Target, a bacterial DUF4065 domain-containing protein: MGRYKAIDIARWFIFRNCEDVNNGEDERMTLLKLLKLLYYAEGCSLALDKGSLFDEKIVAWEHGPVVEEVWRSFDNAYDLHTDESEMVKSLSKIRGEDKELLEDVYSVFGKYSASGLRNKTHAESPWLDATSGGRKFNSEISRQSIVEYFKENYVKN

Starting design, a 65-residue minibinder: PRKRFTEEEEELLYELLQKMSPEDRERYLRFNERFNVPPPPPGELSFSSSSPSSYLLILLAYLYP

Computed backbone of the complex, before any changes:
């Protein structure tokens, strides 16, 4: 029951990062970092009992969780080009309270580099369980495992 | 709220917070009161705090052949 397509959330992060790049406050977002921010955004949404942001599967690759549909959408991992009209359409779909969550994820998890986020996912049970400790890849990371980890390890209570 | 960070993580967090704008700091702290996300360790910070490592370039070559 995802509220959005994953690509629309991805484009929000790309646009948000472009604002910081244009202001000299951040580097250009790579595909690796984008894919990790999508994972953390979904995990935070689930852990706050807001439901899924998107329904696309999250798959455990060697270098961390990946939304394969988003990975397939970009030909260049260093230049995340999006047609301007598609960007405007994607941004218009995102509701205000979800924008606040995405801003939070960008601000907090975005302090990590791409490799830092990858390393972080490698130490967390959703990826570890789906890969049997890094021994096999391409299995789906279940939303249940994500919710359980984020509630137990991130949410204060 | 209870602390969930080591002394080293607390020091890194304070240093990170000092580099933020007031608006970013407020957002970061407000979210982290709920989510308790540790600060990045040294060498894993984004551009605004450190340069990306050359490992990132090598990793991207493996992820996106």

The site combines an acidic helix face (target E100, E103 and D104), a hydrophobic patch (target V108, F109 and Y154) and the stretch from target K111 to S113. The binder meets it mainly with its second helix and the long loop that follows. Every structure and every verdict on binding here is computed, and none is measured. Each step applies swaps to the binder and compares the result with the baseline, the best design so far.

## Step 1: positions 27 and 64

R27->E with Y64->N underperforms the starting design in silico. Binder R27 forms salt bridges with target E100 and D104, whereas Y64 has no steady partner. The variant has no reliable pose, plausibly because glutamate turns attraction into repulsion.

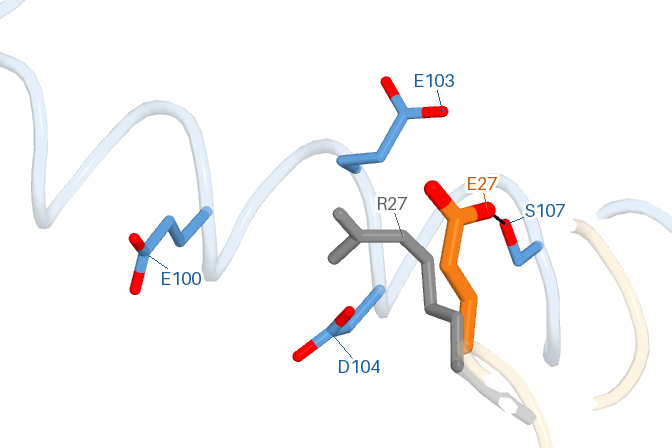
R27->E beside target E100, E103, D104 and S107, with the old side chain gray, the new one orange and target residues blue. The close-ups each come from a single predicted structure, whose polar contacts are dashed; a bond that most other predictions lack is treated as absent in the text.

## Step 2: positions 2 and 32

R2->P with N32->L outperforms the baseline in silico, and both swaps carry forward. Binder position 2 has no steady contact before or after, and position 32, in helix 2, keeps its backbone hydrogen bond to target K156. The contacts do not explain the gain.

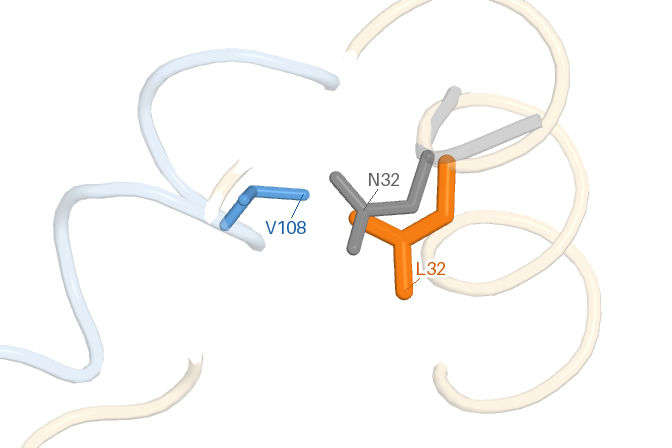
N32->L near target V108.

## Step 3: positions 45, 47 and 65

Together, L45->V, F47->A and P65->L underperform in silico. In the binder's loop, L45 rests against target K111, which the shorter valine only grazes. Binder F47 covers target E25, D26 and E27, and alanine gives up that contact. Position 65 stays unengaged, so lost loop packing is the likely cost.

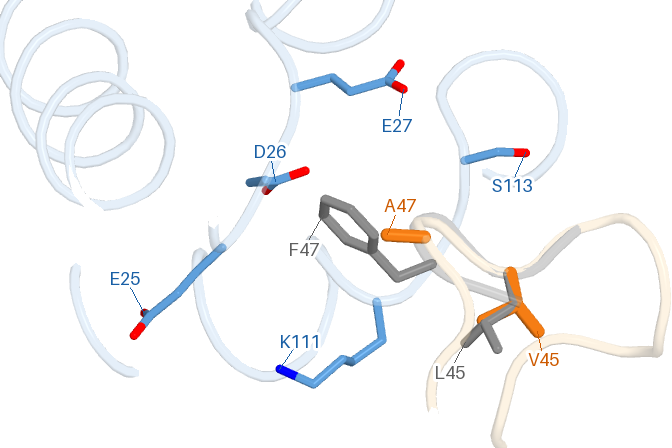
F47->A and L45->V with target E25, D26, E27, K111 and S113.

## Step 4: positions 27, 33 and 44

R27->Y, E33->K and E44->V underperform badly in silico, leaving no dependable pose. Tyrosine cannot replace binder R27's salt bridges, nor can valine supply binder E44's hydrogen bond to target N119. Either loss could matter, while binder E33 merely brushes target K156.

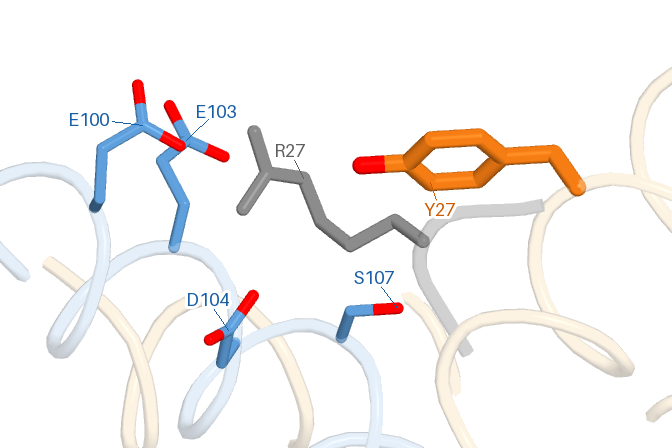
R27->Y laid onto the earlier pose, with target E100, E103, D104 and S107.

## Step 5: position 36

Alone, N36->P underperforms by a wide margin in silico. Binder N36 lies against target K156 and shares a backbone hydrogen bond with target Y154. Proline lacks an amide hydrogen and restricts the backbone, which may explain why the variant finds no clear pose.

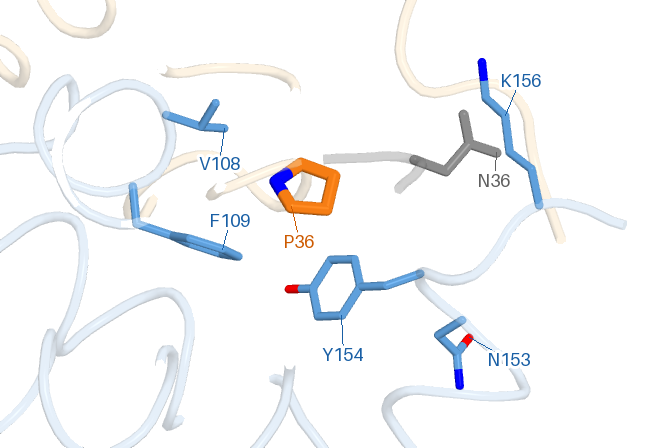
N36->P laid onto the earlier pose, near target N153, Y154 and K156.

## Step 6: positions 31, 32 and 44

With F31->I, L32->A and E44->M, the design greatly underperforms in silico. Binder F31 packs against target D104, V108 and F109, and a branched isoleucine may fit there less well than a flat ring. Alanine also shrinks position 32, and methionine removes the carboxylate at 44. With the pose uncertain, no single cause stands out.

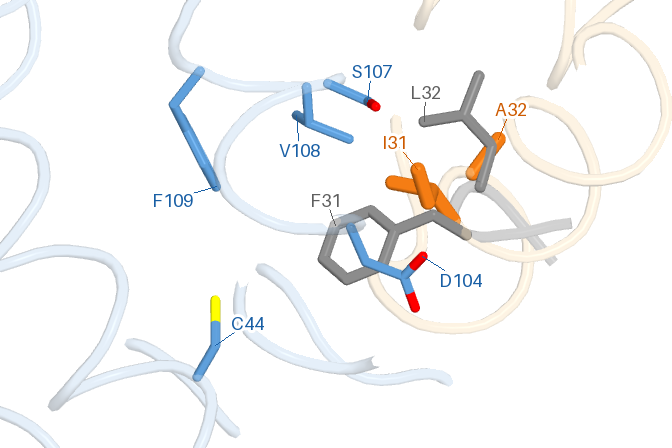
F31->I and L32->A near target D104, V108 and F109.

## Step 7: positions 31 and 32

The pair F31->W and L32->Y heavily underperforms in silico. Both swaps enlarge helix 2 side chains, where binder F31 already meets target V108 and F109. Crowding is possible, but no trustworthy pose emerges to show it.

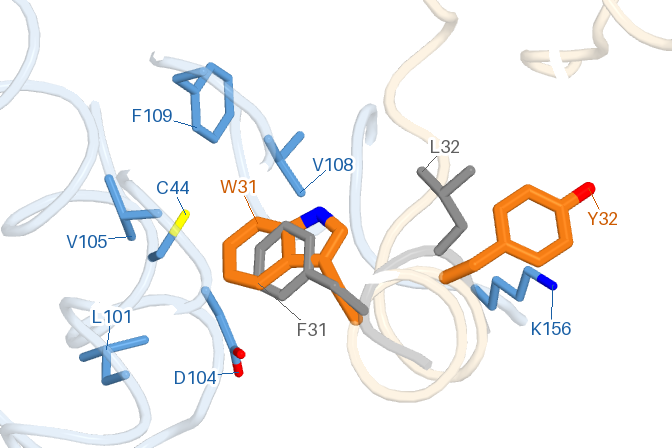
F31->W and L32->Y with target V108, F109 and K156.

## Step 8: positions 27 and 32

In silico, R27->E with L32->F underperforms severely. A negative charge again replaces the binder arginine that pairs with target E100 and D104, and again the pose is unresolved. Repulsion fits both results, although the bulkier residue at 32 may contribute.

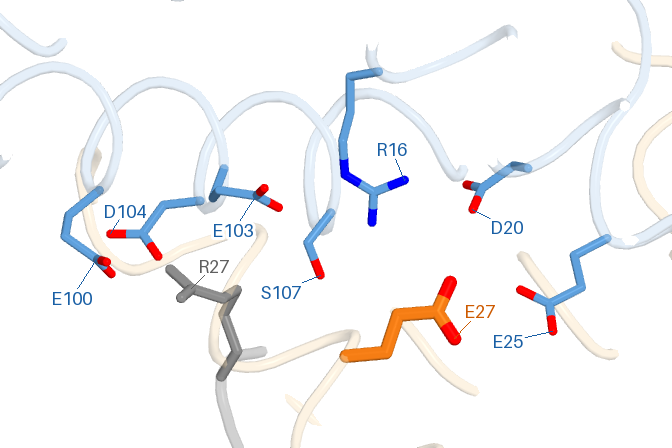
R27->E laid onto the earlier pose, facing target E100, E103 and D104.

## Step 9: position 51

S51->R outperforms the baseline in silico and is kept. The loop serine has no steady contact, and arginine only skims target G24. Meanwhile, binder L45 loses its packing on target K111, and binder S46 its hydrogen bond to target K33. Positive charge may suit the nearby acidic loop, but the contacts offer no clear reason.

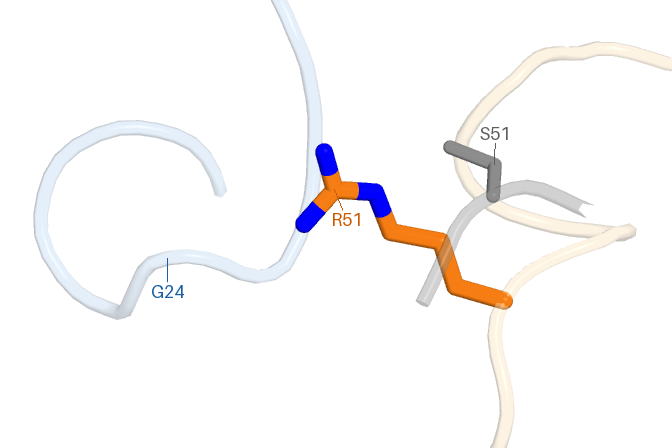
S51->R near target G24, with the old binder laid onto the new pose.

## Step 10: positions 31, 41 and 51

Combining F31->M, P41->Y and R51->M gives a design that underperforms sharply in silico and has no settled pose. Binder P41 and R51 make only glancing contacts, so suspicion falls on losing the ring against target V108 and F109. Removing proline's stiffness or arginine's charge could also count.

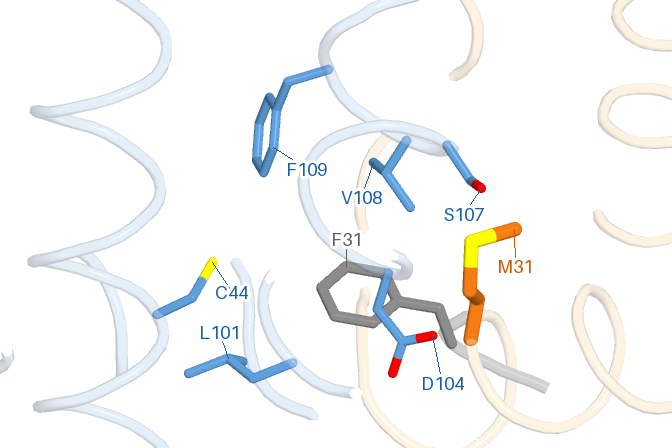
F31->M beside target D104, V108 and F109.

## Step 11: positions 33, 36 and 45

E33->K, N36->D and L45->I underperform by a long way in silico. The first two alter charge beside target K156, while binder L45 only lightly touches target K111 to S113. Aspartate could in principle keep binder N36's backbone bond to target Y154, and without a reliable pose the loss is unexplained.

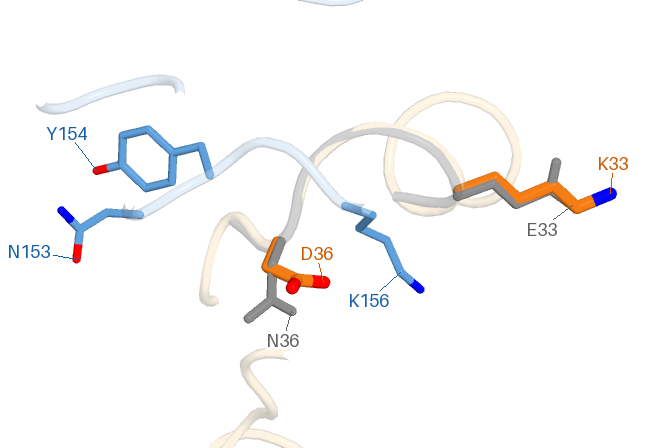
N36->D and E33->K with target N153, Y154 and K156.

## Step 12: positions 46, 47 and 48

S46->R, F47->V and S48->K outperform the baseline in silico, and all three carry forward. Binder R46 keeps serine's backbone bond to target K111 and, despite that lysine's like charge, adds salt bridges to target D20 and D26. It also hydrogen-bonds to the backbone of target E25 and G110.

Binder V47 still packs against target E27 and now pairs with its backbone, while binder S49 pairs with that of target D26. At binder position 48, contact shifts from target D26 to G24 and E25. Matching charge and backbone pairing probably work together.

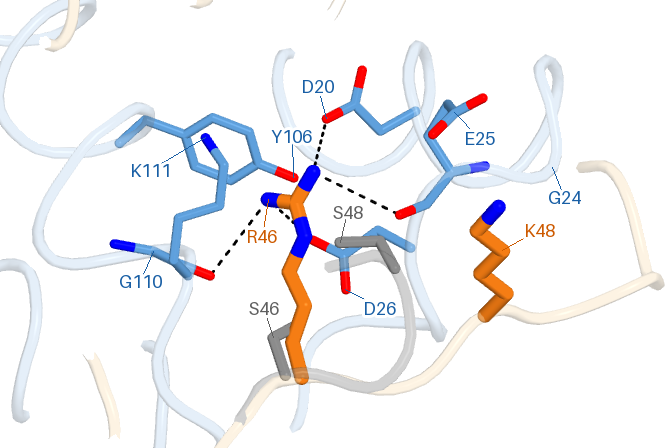
S46->R and S48->K with target D20, G24, E25, D26 and K111.

## Step 13: position 48

The reversal K48->S strongly underperforms in silico. Binder K48 lies along target G24 and E25, and with serine the pose becomes uncertain. Earlier baselines manage with serine, so lysine's length or charge seems to matter specifically in the remodelled loop.

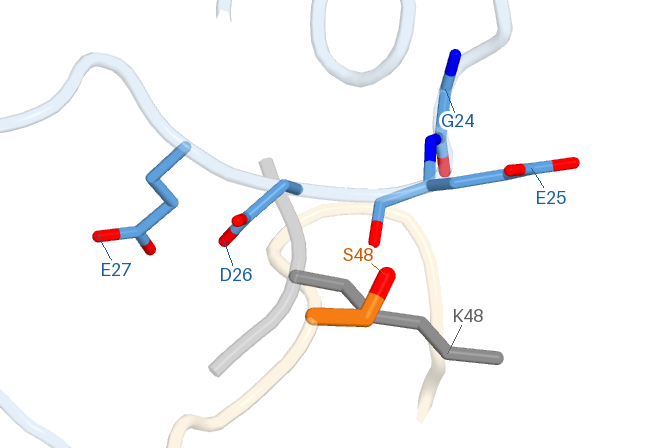
K48->S beside target G24, E25, D26 and E27.

## Step 14: positions 16, 31 and 36

As a set, L16->Y, F31->R and N36->Y underperform drastically in silico. Binder Y16 loses leucine's contact with target K111. Binder R31 gains a salt bridge to target D104 but leaves F109, and binder R27 loses its bonds to target E100. Binder Y36 preserves the backbone bond to target Y154. The new charge pair apparently cannot offset the losses.

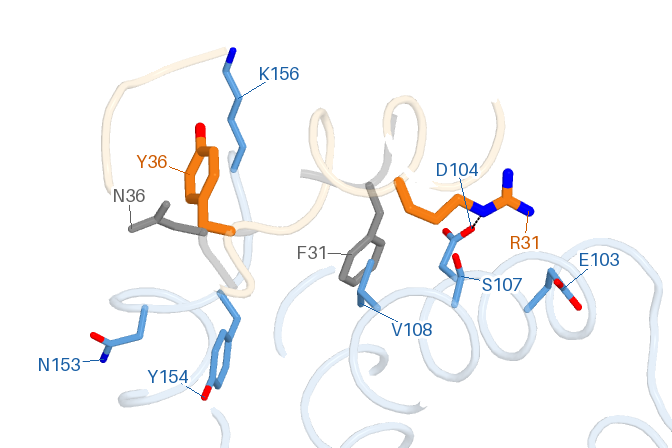
F31->R and N36->Y with target D104, V108, Y154 and K156.

## Step 15: positions 34, 49 and 57

The swaps R34->Y, S49->H and L57->F underperform in silico. Binder position 34 retains its backbone bond to target K156, and F57 in helix 3 gains packing on target N22. However, binder H49 loses serine's backbone pairing with target D26 and its contact with E27, the likeliest source of the drop.

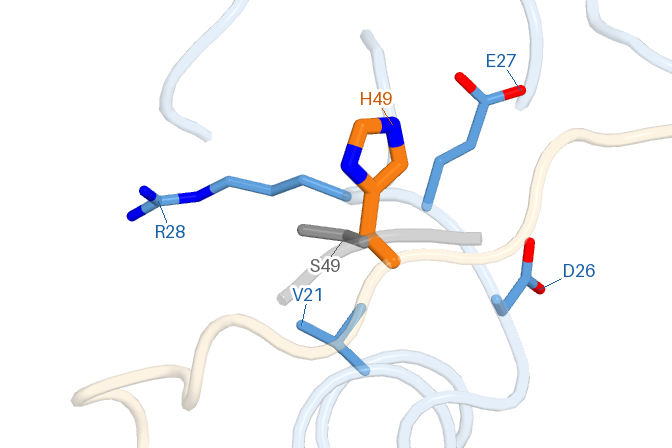
S49->H near target V21, D26, E27 and R28.

## Step 16: position 40

P40->K on its own underperforms steeply in silico, with no convincing pose. Binder P40 ends a run of prolines and sits against target K111 and Y112. Lysine may loosen that run while bringing positive charge to an already basic spot.

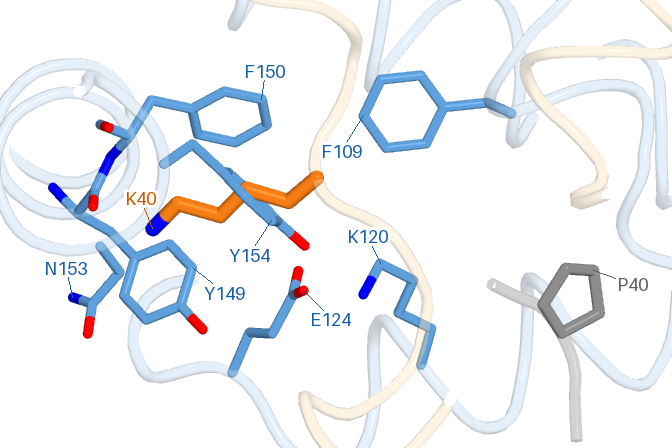
P40->K laid onto the earlier pose, with target F109, K120, E124 and Y154.

## Step 17: positions 46 and 49

In silico, R46->S with S49->P falls far short, underperforming the baseline. Binder S46 hydrogen-bonds to target D26, E27 and K33 but cannot make arginine's salt bridges. Binder P49 loses the backbone bond to target D26, and V47 comes away from target E27. The grip on the acidic loop seems to unravel.

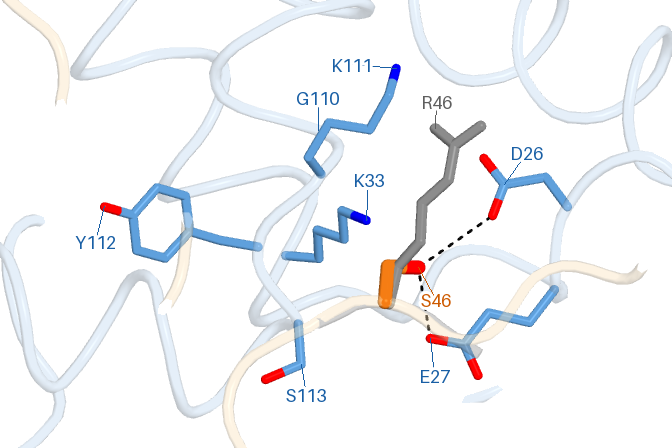
R46->S with target D26, E27, K33 and K111.

## Step 18: positions 51, 57 and 64

R51->N, L57->M and Y64->F roughly match the baseline in silico and are not kept. Binder position 51 grazes target V21 either way, position 57 loses a faint touch on target N22, and position 64 stays unengaged. Arginine at 51 appears dispensable in this setting.

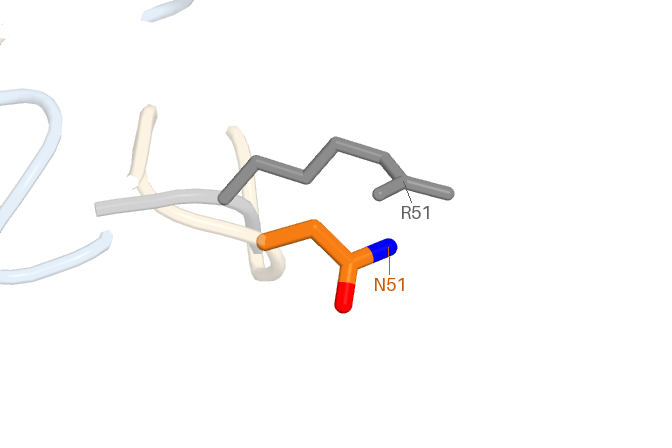
R51->N, with no target residue close enough to draw.

## What the target wants

The best design comes from step 12 and carries R2->P, N32->L, S46->R, F47->V, S48->K and S51->R. It far outperforms the start in silico, with a confidently predicted interface.

Final design: PPKRFTEEEEELLYELLQKMSPEDRERYLRFLERFNVPPPPPGELRVKSSRPSSYLLILLAYLYP

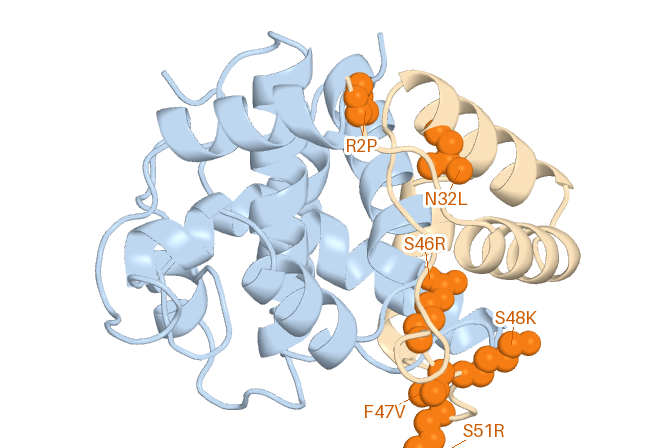
The final complex, with the target pale blue, the binder pale orange and side chains that differ from the start as orange spheres.

The predictions favor positive binder side chains facing the target's acidic regions: R27 at target E100 and D104, and R46 and K48 along target D20 to D26. Between these, they favor hydrophobic packing from binder F31, F35 and V37 around target V108, F109 and Y154, a proline at binder position 40, and binder E44 reaching target N119. Backbone pairing through binder N36, V47 and S49 completes the loop's hold. In the final model, binder Y55, L56, L59 and L63 also cover the surface around target F15, C18 and M87, though no step tests them.

The predictions disfavor negative charge at binder position 27, replacing F31, proline or histidine at 49, and shortening R46 or K48 in the remodelled loop. They also disfavor proline at 36 and lysine at 40. Only N36->P, P40->K and K48->S are isolated by single swaps, so the other warnings are inferences from combined changes.